# A helical minibinder against a DUF1896 family protein

The site on this DUF1896 family protein from Bacteroidales posed a problem of mixed chemistry. Along one helix, leucine, valine and isoleucine side chains lay among glutamates and small polar residues. A binder had to cover the nonpolar surface while leaving the charged and polar groups with either water or a suitable partner.

Target sequence: MLELDRSLTDFNYYYFYLLQYLQLNKYQVDPDHPQIIANSIAALDAFENARRNGANVPMAEAEAISVLFSNIGESEYNTVSELILENFGDTIDLDSEIAVEYWTNQVMTDIPDLFDGVDRMAIGVDALDLELMETEIVGRIVIYLSDNGLQ

Starting binder sequence: SRSLEVVYETMEVLIKVAAAGNAALFTDELEDAKSDLEDEIDAIDNGDVDAPKPVHAFLKRILKLVKKLLS

This is the structural model for those sequences.
């Protein structure tokens, strides 16, 4: 089993910090995902290296946190939730957090490939390319909601 | 429904534009999509077609984007 050989240092403070952050922000979380573990190890190394180079504890923690989140993009859940609020407010009761969560979860469950064809990290600052990407995502959500009786 | 067919057809053109990085290669397809979008939106506004509110709003959104790409 490739994932069974972990040291106790793999579950350091930064691992639990990152895991809690991902859960609170509704990322699709696998706690065994190699990237989570790799980021936590890199953050601990960054803290220790900063301390070795003379940084005080707050500065060393700031460096470790920067490393911990260095490759974490915005969650797909938050992206879908924001798109639903922006584009479907007339259809969905926006005064209900439960309604927004319900529809966001339904979209994420029923269109699991929604982000498969979109490289969010490769899209530059070109506003038109971003608009085309978002339009494709919104269009797939619109089709889904229409097919599932949202009127 | 016809409204969803217009959505599908327009999205196919937009995906081609995005992949090529050049809207000028698809001017005829964009003009056709613009015409179909305008006709369908007008039919919904006039009450001739019954479409879900999110479909109606999305038709207007992609019409705006198609017009931008043609300008």

All structures here were predicted, and all changes in binding were estimated from them by a computational model rather than measured.

The 71-residue binder met the target with helices 1 and 3. Every residue numbered above 71 in what follows belongs to the target. Each mutant was compared with the template, meaning the best design up to that point.

## The start and middle of helix 3

The first mutant carried isoleucine in place of Val7, tyrosine in place of Phe58 and tryptophan in place of Arg61. It was predicted to bind far worse. In the template, Val7 had rested on target Ile143, Phe58 had covered Thr135, Val138, Gly139 and Val142, and Arg61 had touched Val138 and hydrogen-bonded to Asn87. The mutant could not be placed reliably on the target, and no single replacement could be blamed.

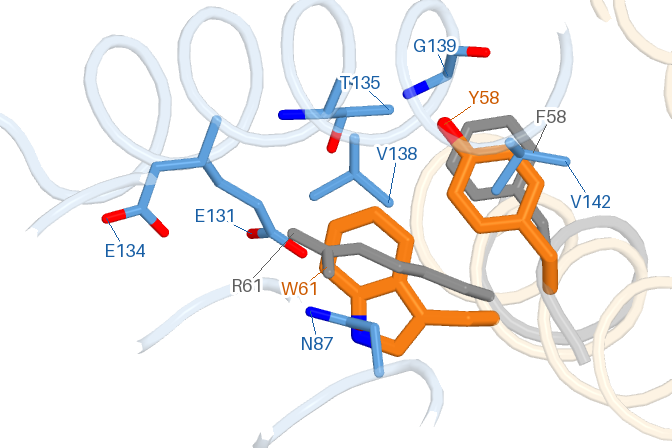
Tryptophan in place of Arg61 and tyrosine in place of Phe58, laid onto the template's pose near target Asn87, Thr135 and Val138, with old side chains gray, new ones orange and target residues blue. In every panel, a dashed line is a polar contact in that particular model; the text follows the consensus of the predictions, so the two can differ.

Tyrosine in place of Pro54 outperformed the template in silico. Proline had reached only target Phe88 and Thr91. Tyrosine kept both, extended to Val142, Leu145, Ser146 and Leu150, and hydrogen-bonded to the backbone of Ser146. The ring probably filled a largely nonpolar recess that proline had left open, with the hydroxyl able to satisfy a polar group at its edge. This mutant became the template.

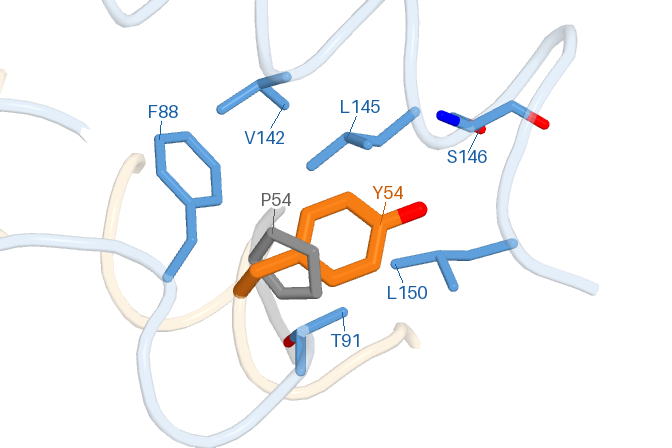
Tyrosine in place of Pro54, among target Phe88, Thr91, Val142, Leu145, Ser146 and Leu150.

Arginine in place of Lys53 was predicted to be neutral. Lysine had made no consistent contact with the target, and arginine only grazed Asp90. Exchanging one positive side chain for another at the margin apparently offered little, and Lys53 stayed.

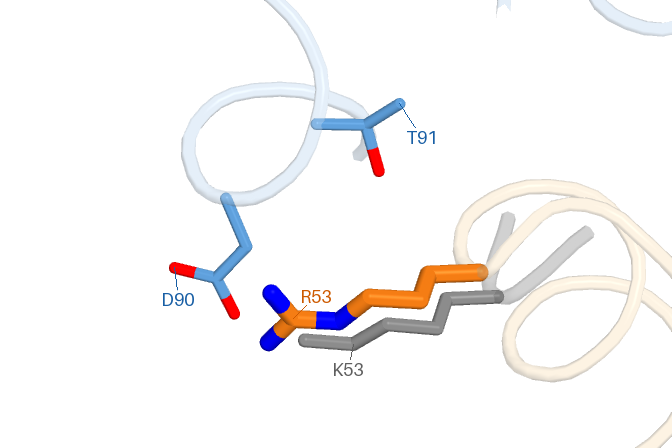
Arginine in place of Lys53, beside target Asp90 and Thr91.

With histidine in place of Tyr54, predicted binding was about the same. The smaller ring still lay against target Phe88, Thr91, Val142 and Leu150, but no longer reached Leu145. The residue hydrogen-bonded to Ser146 and, through its own backbone, to Thr91, while binder Pro52 gained contact with target Gln151. A second polar aromatic ring thus seemed able to serve here, although the template kept tyrosine.

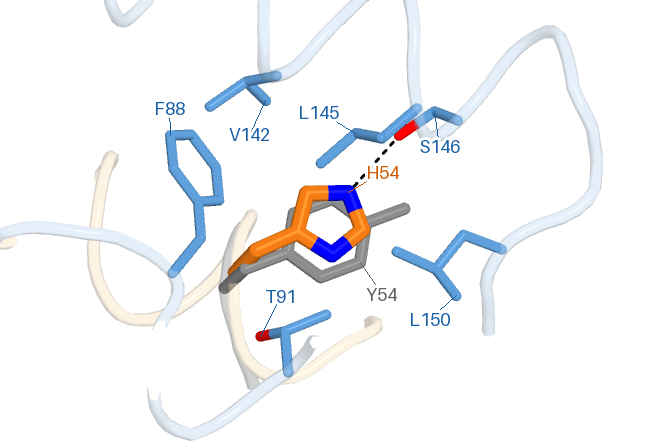
Histidine in place of Tyr54, with target Phe88, Thr91, Val142, Ser146 and Leu150.

## The ends of helix 1 and the patch around target Ser146

Phenylalanine in place of Leu4 was predicted to be strongly deleterious. Both side chains touched target Ser146, so the extra bulk found no new partner. Meanwhile binder Tyr54 lost its packing against Ser146 and gained a backbone hydrogen bond to Thr91. The rigid ring may have disturbed the local fit, but these modest shifts did not explain so large a loss.

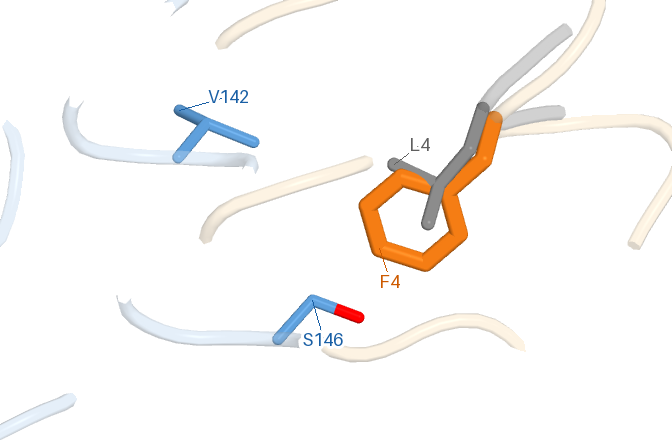
Phenylalanine in place of Leu4, near target Val142 and Ser146.

Lysine in place of Ala18 performed on a par with the template in silico. Alanine had contacted only target Leu132, whereas lysine also reached Met133 and formed a salt bridge with Glu136. The cost of ordering and partly desolvating a flexible side chain may have cancelled the attraction. Ala18 was retained.

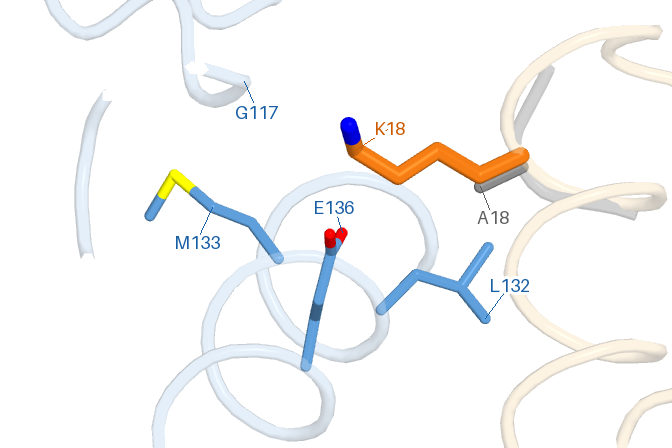
Lysine in place of Ala18, near target Leu132, Met133 and Glu136.

The mutant with arginine in place of Tyr54 was predicted to bind far worse. No dependable bound arrangement emerged, so its contacts were unknown. Tyrosine and histidine had both set a ring among target Phe88, Val142 and Leu150, and a long, charged side chain was probably ill suited to those nonpolar surroundings.

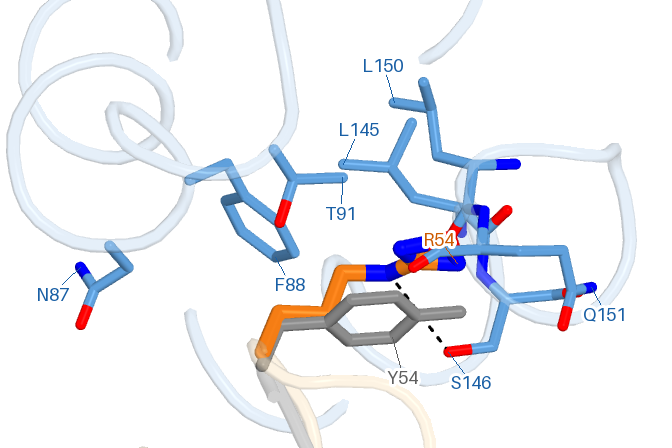
Arginine in place of Tyr54, with target Phe88, Thr91, Leu145, Ser146 and Leu150.

## The face opposite target Leu132 and Thr135

Arginine in place of Leu14, isoleucine in place of Ala18 and leucine in place of Lys68 together underperformed in silico. Arg14 preserved the contact with target Leu132, hydrogen-bonded to its backbone and formed a salt bridge with Glu136. However, Ile18 only brushed Leu132, and Leu68 gave up the salt bridge to Glu131 for a glancing touch on Leu128.

Elsewhere, binder Ile62 gained contact with target Thr135, but Ile15 lost Glu136 and Leu65 lost Glu131. The new polar interactions apparently did not cover the losses, though the share of each replacement could not be separated.

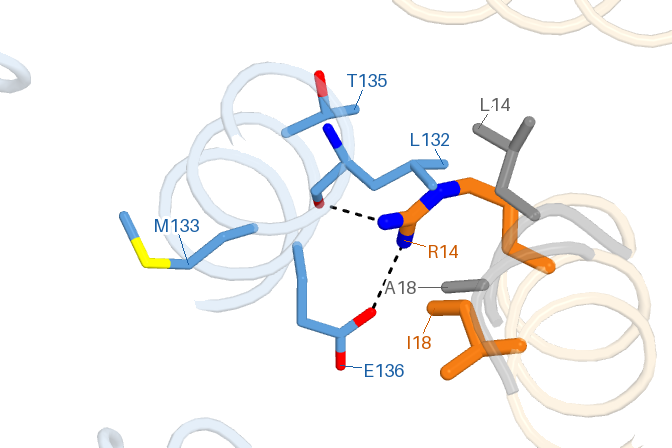
Arginine in place of Leu14 and isoleucine in place of Ala18, near target Leu132, Met133, Thr135 and Glu136.

Histidine in place of Leu65 was predicted to be highly deleterious. Leucine had lain against target Glu131 and Thr135, and the mutant had no trustworthy bound structure. Even polar residues offer nonpolar surface, such as the methylenes of glutamate and the methyl of threonine. Leucine plausibly fitted that surface better than a flat, polar ring could.

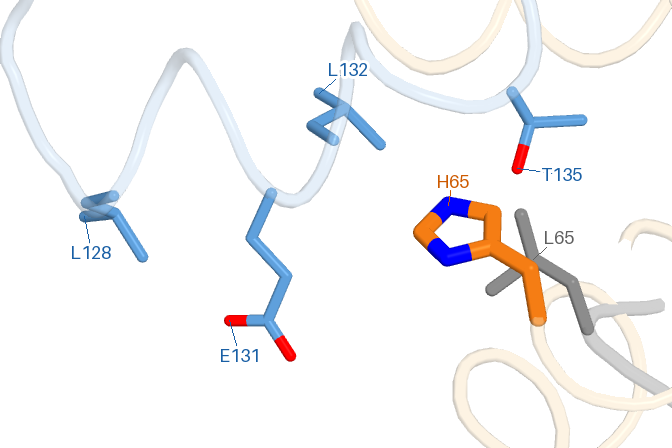
Histidine in place of Leu65, with target Leu128, Glu131, Leu132 and Thr135.

Another mutant combined asparagine in place of Leu4, tyrosine in place of Arg61 and isoleucine in place of Leu65. It underperformed severely in silico. The original residues had engaged target Ser146, Asn87, and the pair Glu131 and Thr135, respectively. With changes spread along the interface and the mutant's placement uncertain, the cause remained unresolved.

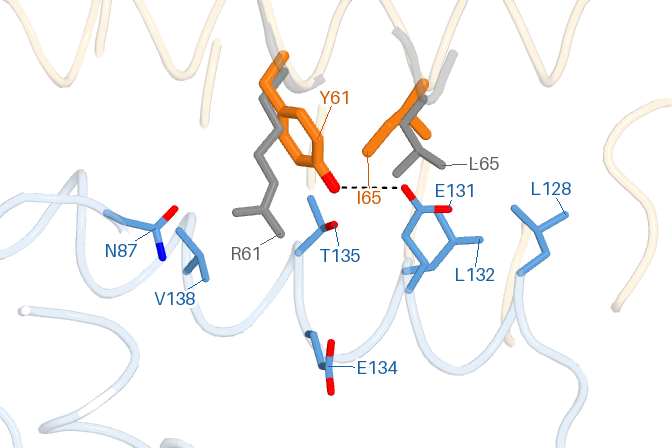
Tyrosine in place of Arg61 and isoleucine in place of Leu65, with target Asn87, Glu131, Thr135 and Val138.

With alanine in place of Leu14, arginine in place of Lys53 and lysine in place of Arg61, the design was predicted to bind far worse. Ala14 scarcely reached target Leu132, Lys61 lost the hydrogen bond to Asn87, and Arg53 found no lasting partner. Because Arg53 alone had been neutral, suspicion fell on the other two. Uncovering Leu132 was a plausible cost, but no mutant isolated it.

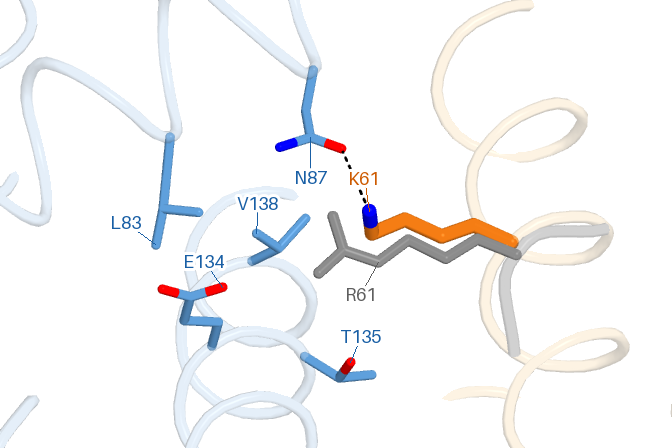
Lysine in place of Arg61, near target Asn87, Glu134, Thr135 and Val138.

## The acidic flanks and the surface between them

Lysine in place of Ala57 was predicted to be beneficial. Alanine had made no regular contact, while lysine lay along target Asn87 and hydrogen-bonded to the backbone of Glu86. Although that partner was acidic, no salt bridge appeared. The gain probably came from having enough length to bring a hydrogen-bond donor to the backbone, and it came despite binder Tyr54 losing its packing on Ser146. Lys57 joined Tyr54 in the template.

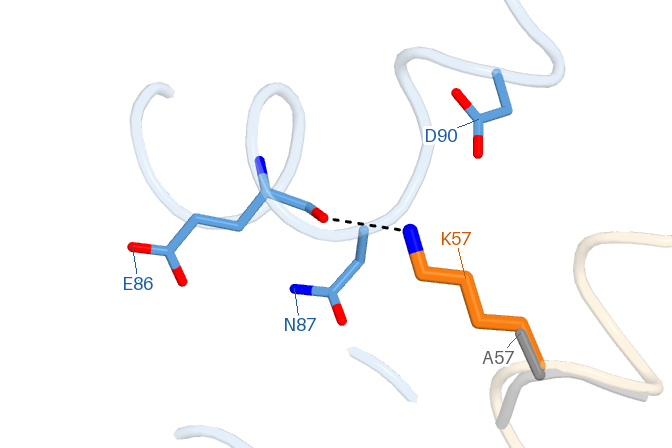
Lysine in place of Ala57, beside target Glu86, Asn87 and Asp90.

The next mutant carried methionine in place of Leu4, arginine in place of Ile15 and tyrosine in place of Phe58. It outperformed the template in silico. Met4 kept target Ser146 and added Val142 and Ile143, perhaps because a flexible chain could settle where phenylalanine could not. Arg15 lay against Glu136, as isoleucine had, and also formed a salt bridge with it. Tyr58 retained the old ring's contacts and added a hydrogen bond to the backbone of Thr135.

Nearby, binder Met11 exchanged target Glu136 for Ile143, and Arg61 gained a hydrogen bond to Thr135. All three replacements were carried forward, with none individually credited. Tyr58 had also been in the first mutant, so a poor combination had been no reason to dismiss each of its parts.

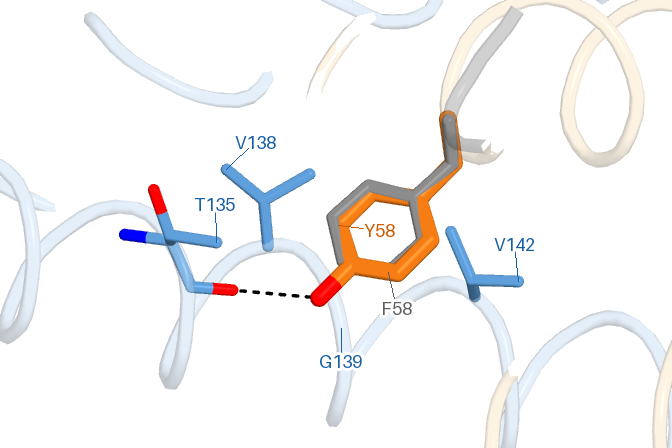
Tyrosine in place of Phe58, against target Thr135, Val138, Gly139 and Val142.

## The rim of the interface

Proline in place of Lys53 left predicted binding essentially unchanged. A faint contact with target Thr91 gave way to a faint one with Gln151. Proline is often tolerated at the start of a helix, which may explain why it did no harm here. It was not adopted.

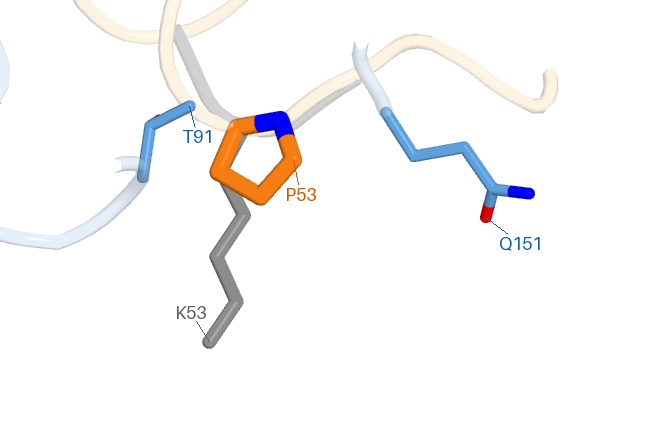
Proline in place of Lys53, near target Thr91 and Gln151.

Tryptophan in place of Ala18 was predicted to be neutral. Alanine hardly met target Leu132 in this template, whereas the indole spread over Leu132, Met133 and Glu136. As with lysine at this position, more contact brought no advantage, for reasons the contacts did not reveal. Alanine stayed.

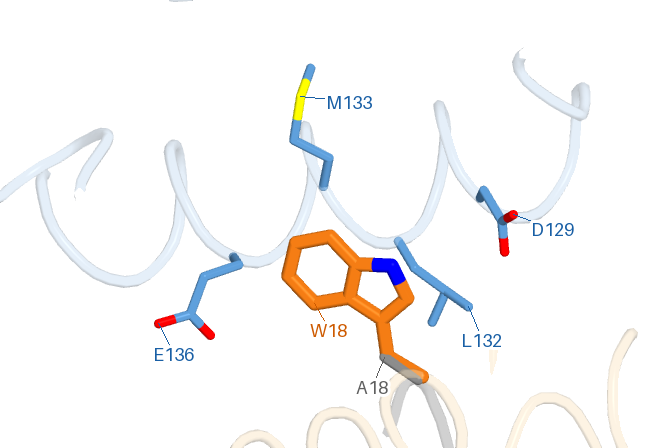
Tryptophan in place of Ala18, with target Asp129, Leu132, Met133 and Glu136.

A mutant with isoleucine in place of Arg61 roughly matched the template in silico. Arginine had hydrogen-bonded to target Asn87 and Thr135, while isoleucine merely skimmed Asn87. Those bonds seemed to give little net benefit, possibly because water could replace them. The result also cautioned against blaming the earlier combined mutants simply on the loss of Arg61, which remained in the template.

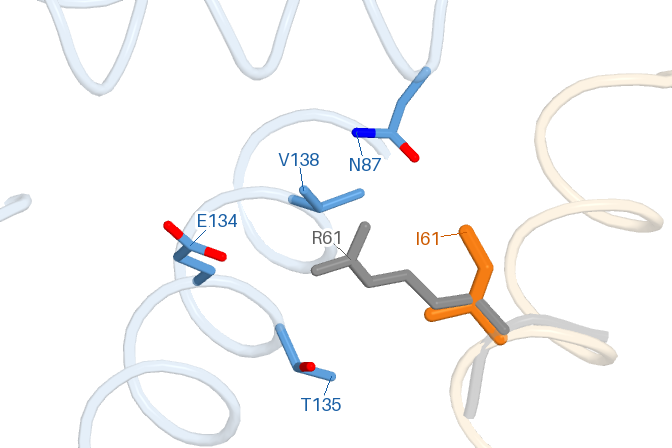
Isoleucine in place of Arg61, near target Asn87, Glu134, Thr135 and Val138.

Alanine in place of Leu69 made no appreciable difference to predicted binding. Contact with target Leu128 disappeared, but binder Ala18 met target Met121, Leu65 met Leu132, and Arg61 formed a salt bridge with Glu134. These adjustments may have compensated, or the original contact may have mattered little. The template kept Leu69.

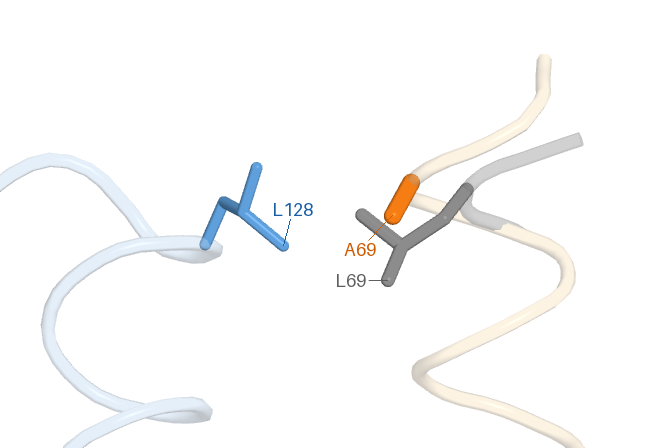
Alanine in place of Leu69, beside target Leu128.

## The interface as a whole

The highest-ranked design differed from the start by carrying Met4, Arg15, Tyr54, Lys57 and Tyr58. It was predicted to bind far better than the starting design, and its interface was modelled with confidence.

Final binder sequence: SRSMEVVYETMEVLRKVAAAGNAALFTDELEDAKSDLEDEIDAIDNGDVDAPKYVHKYLKRILKLVKKLLS

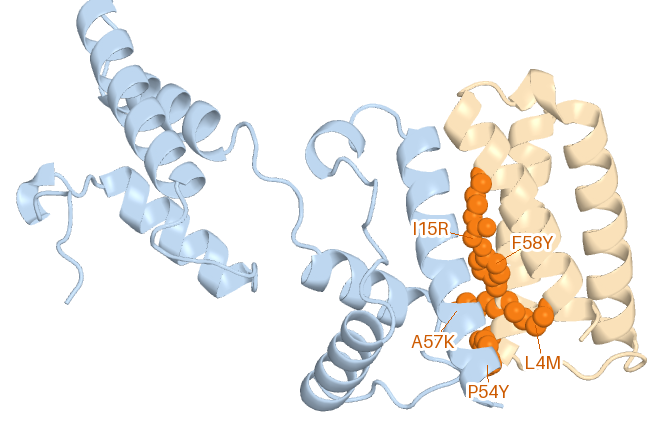
The whole final complex, with the target pale blue, the binder pale orange and the side chains that differ from the start as orange spheres.

The clearest preferences came from single replacements on helix 3. At binder position 54, the predictions favored a ring capable of hydrogen bonding, tyrosine or histidine, among target Phe88, Val142 and Leu150. They favored lysine at 57, reaching the backbone of target Glu86, and leucine at 65, against Glu131 and Thr135.

Support for the other positions came from combinations. The favored set had a flexible methionine at 4 against target Val142 and Ile143, arginine at 15 paired with Glu136, and tyrosine at 58 over Thr135 and Gly139. Leucine at 14 appeared worth keeping on target Leu132, since both mutants lacking it underperformed in silico. Positions 18, 53, 61 and 69 tolerated the single replacements tried, without gain.

The predictions argued against phenylalanine at 4, arginine at 54 and histidine at 65. Overall, they favored side chains that fitted the target's nonpolar surface closely and brought polar groups to an available partner, often the target's backbone.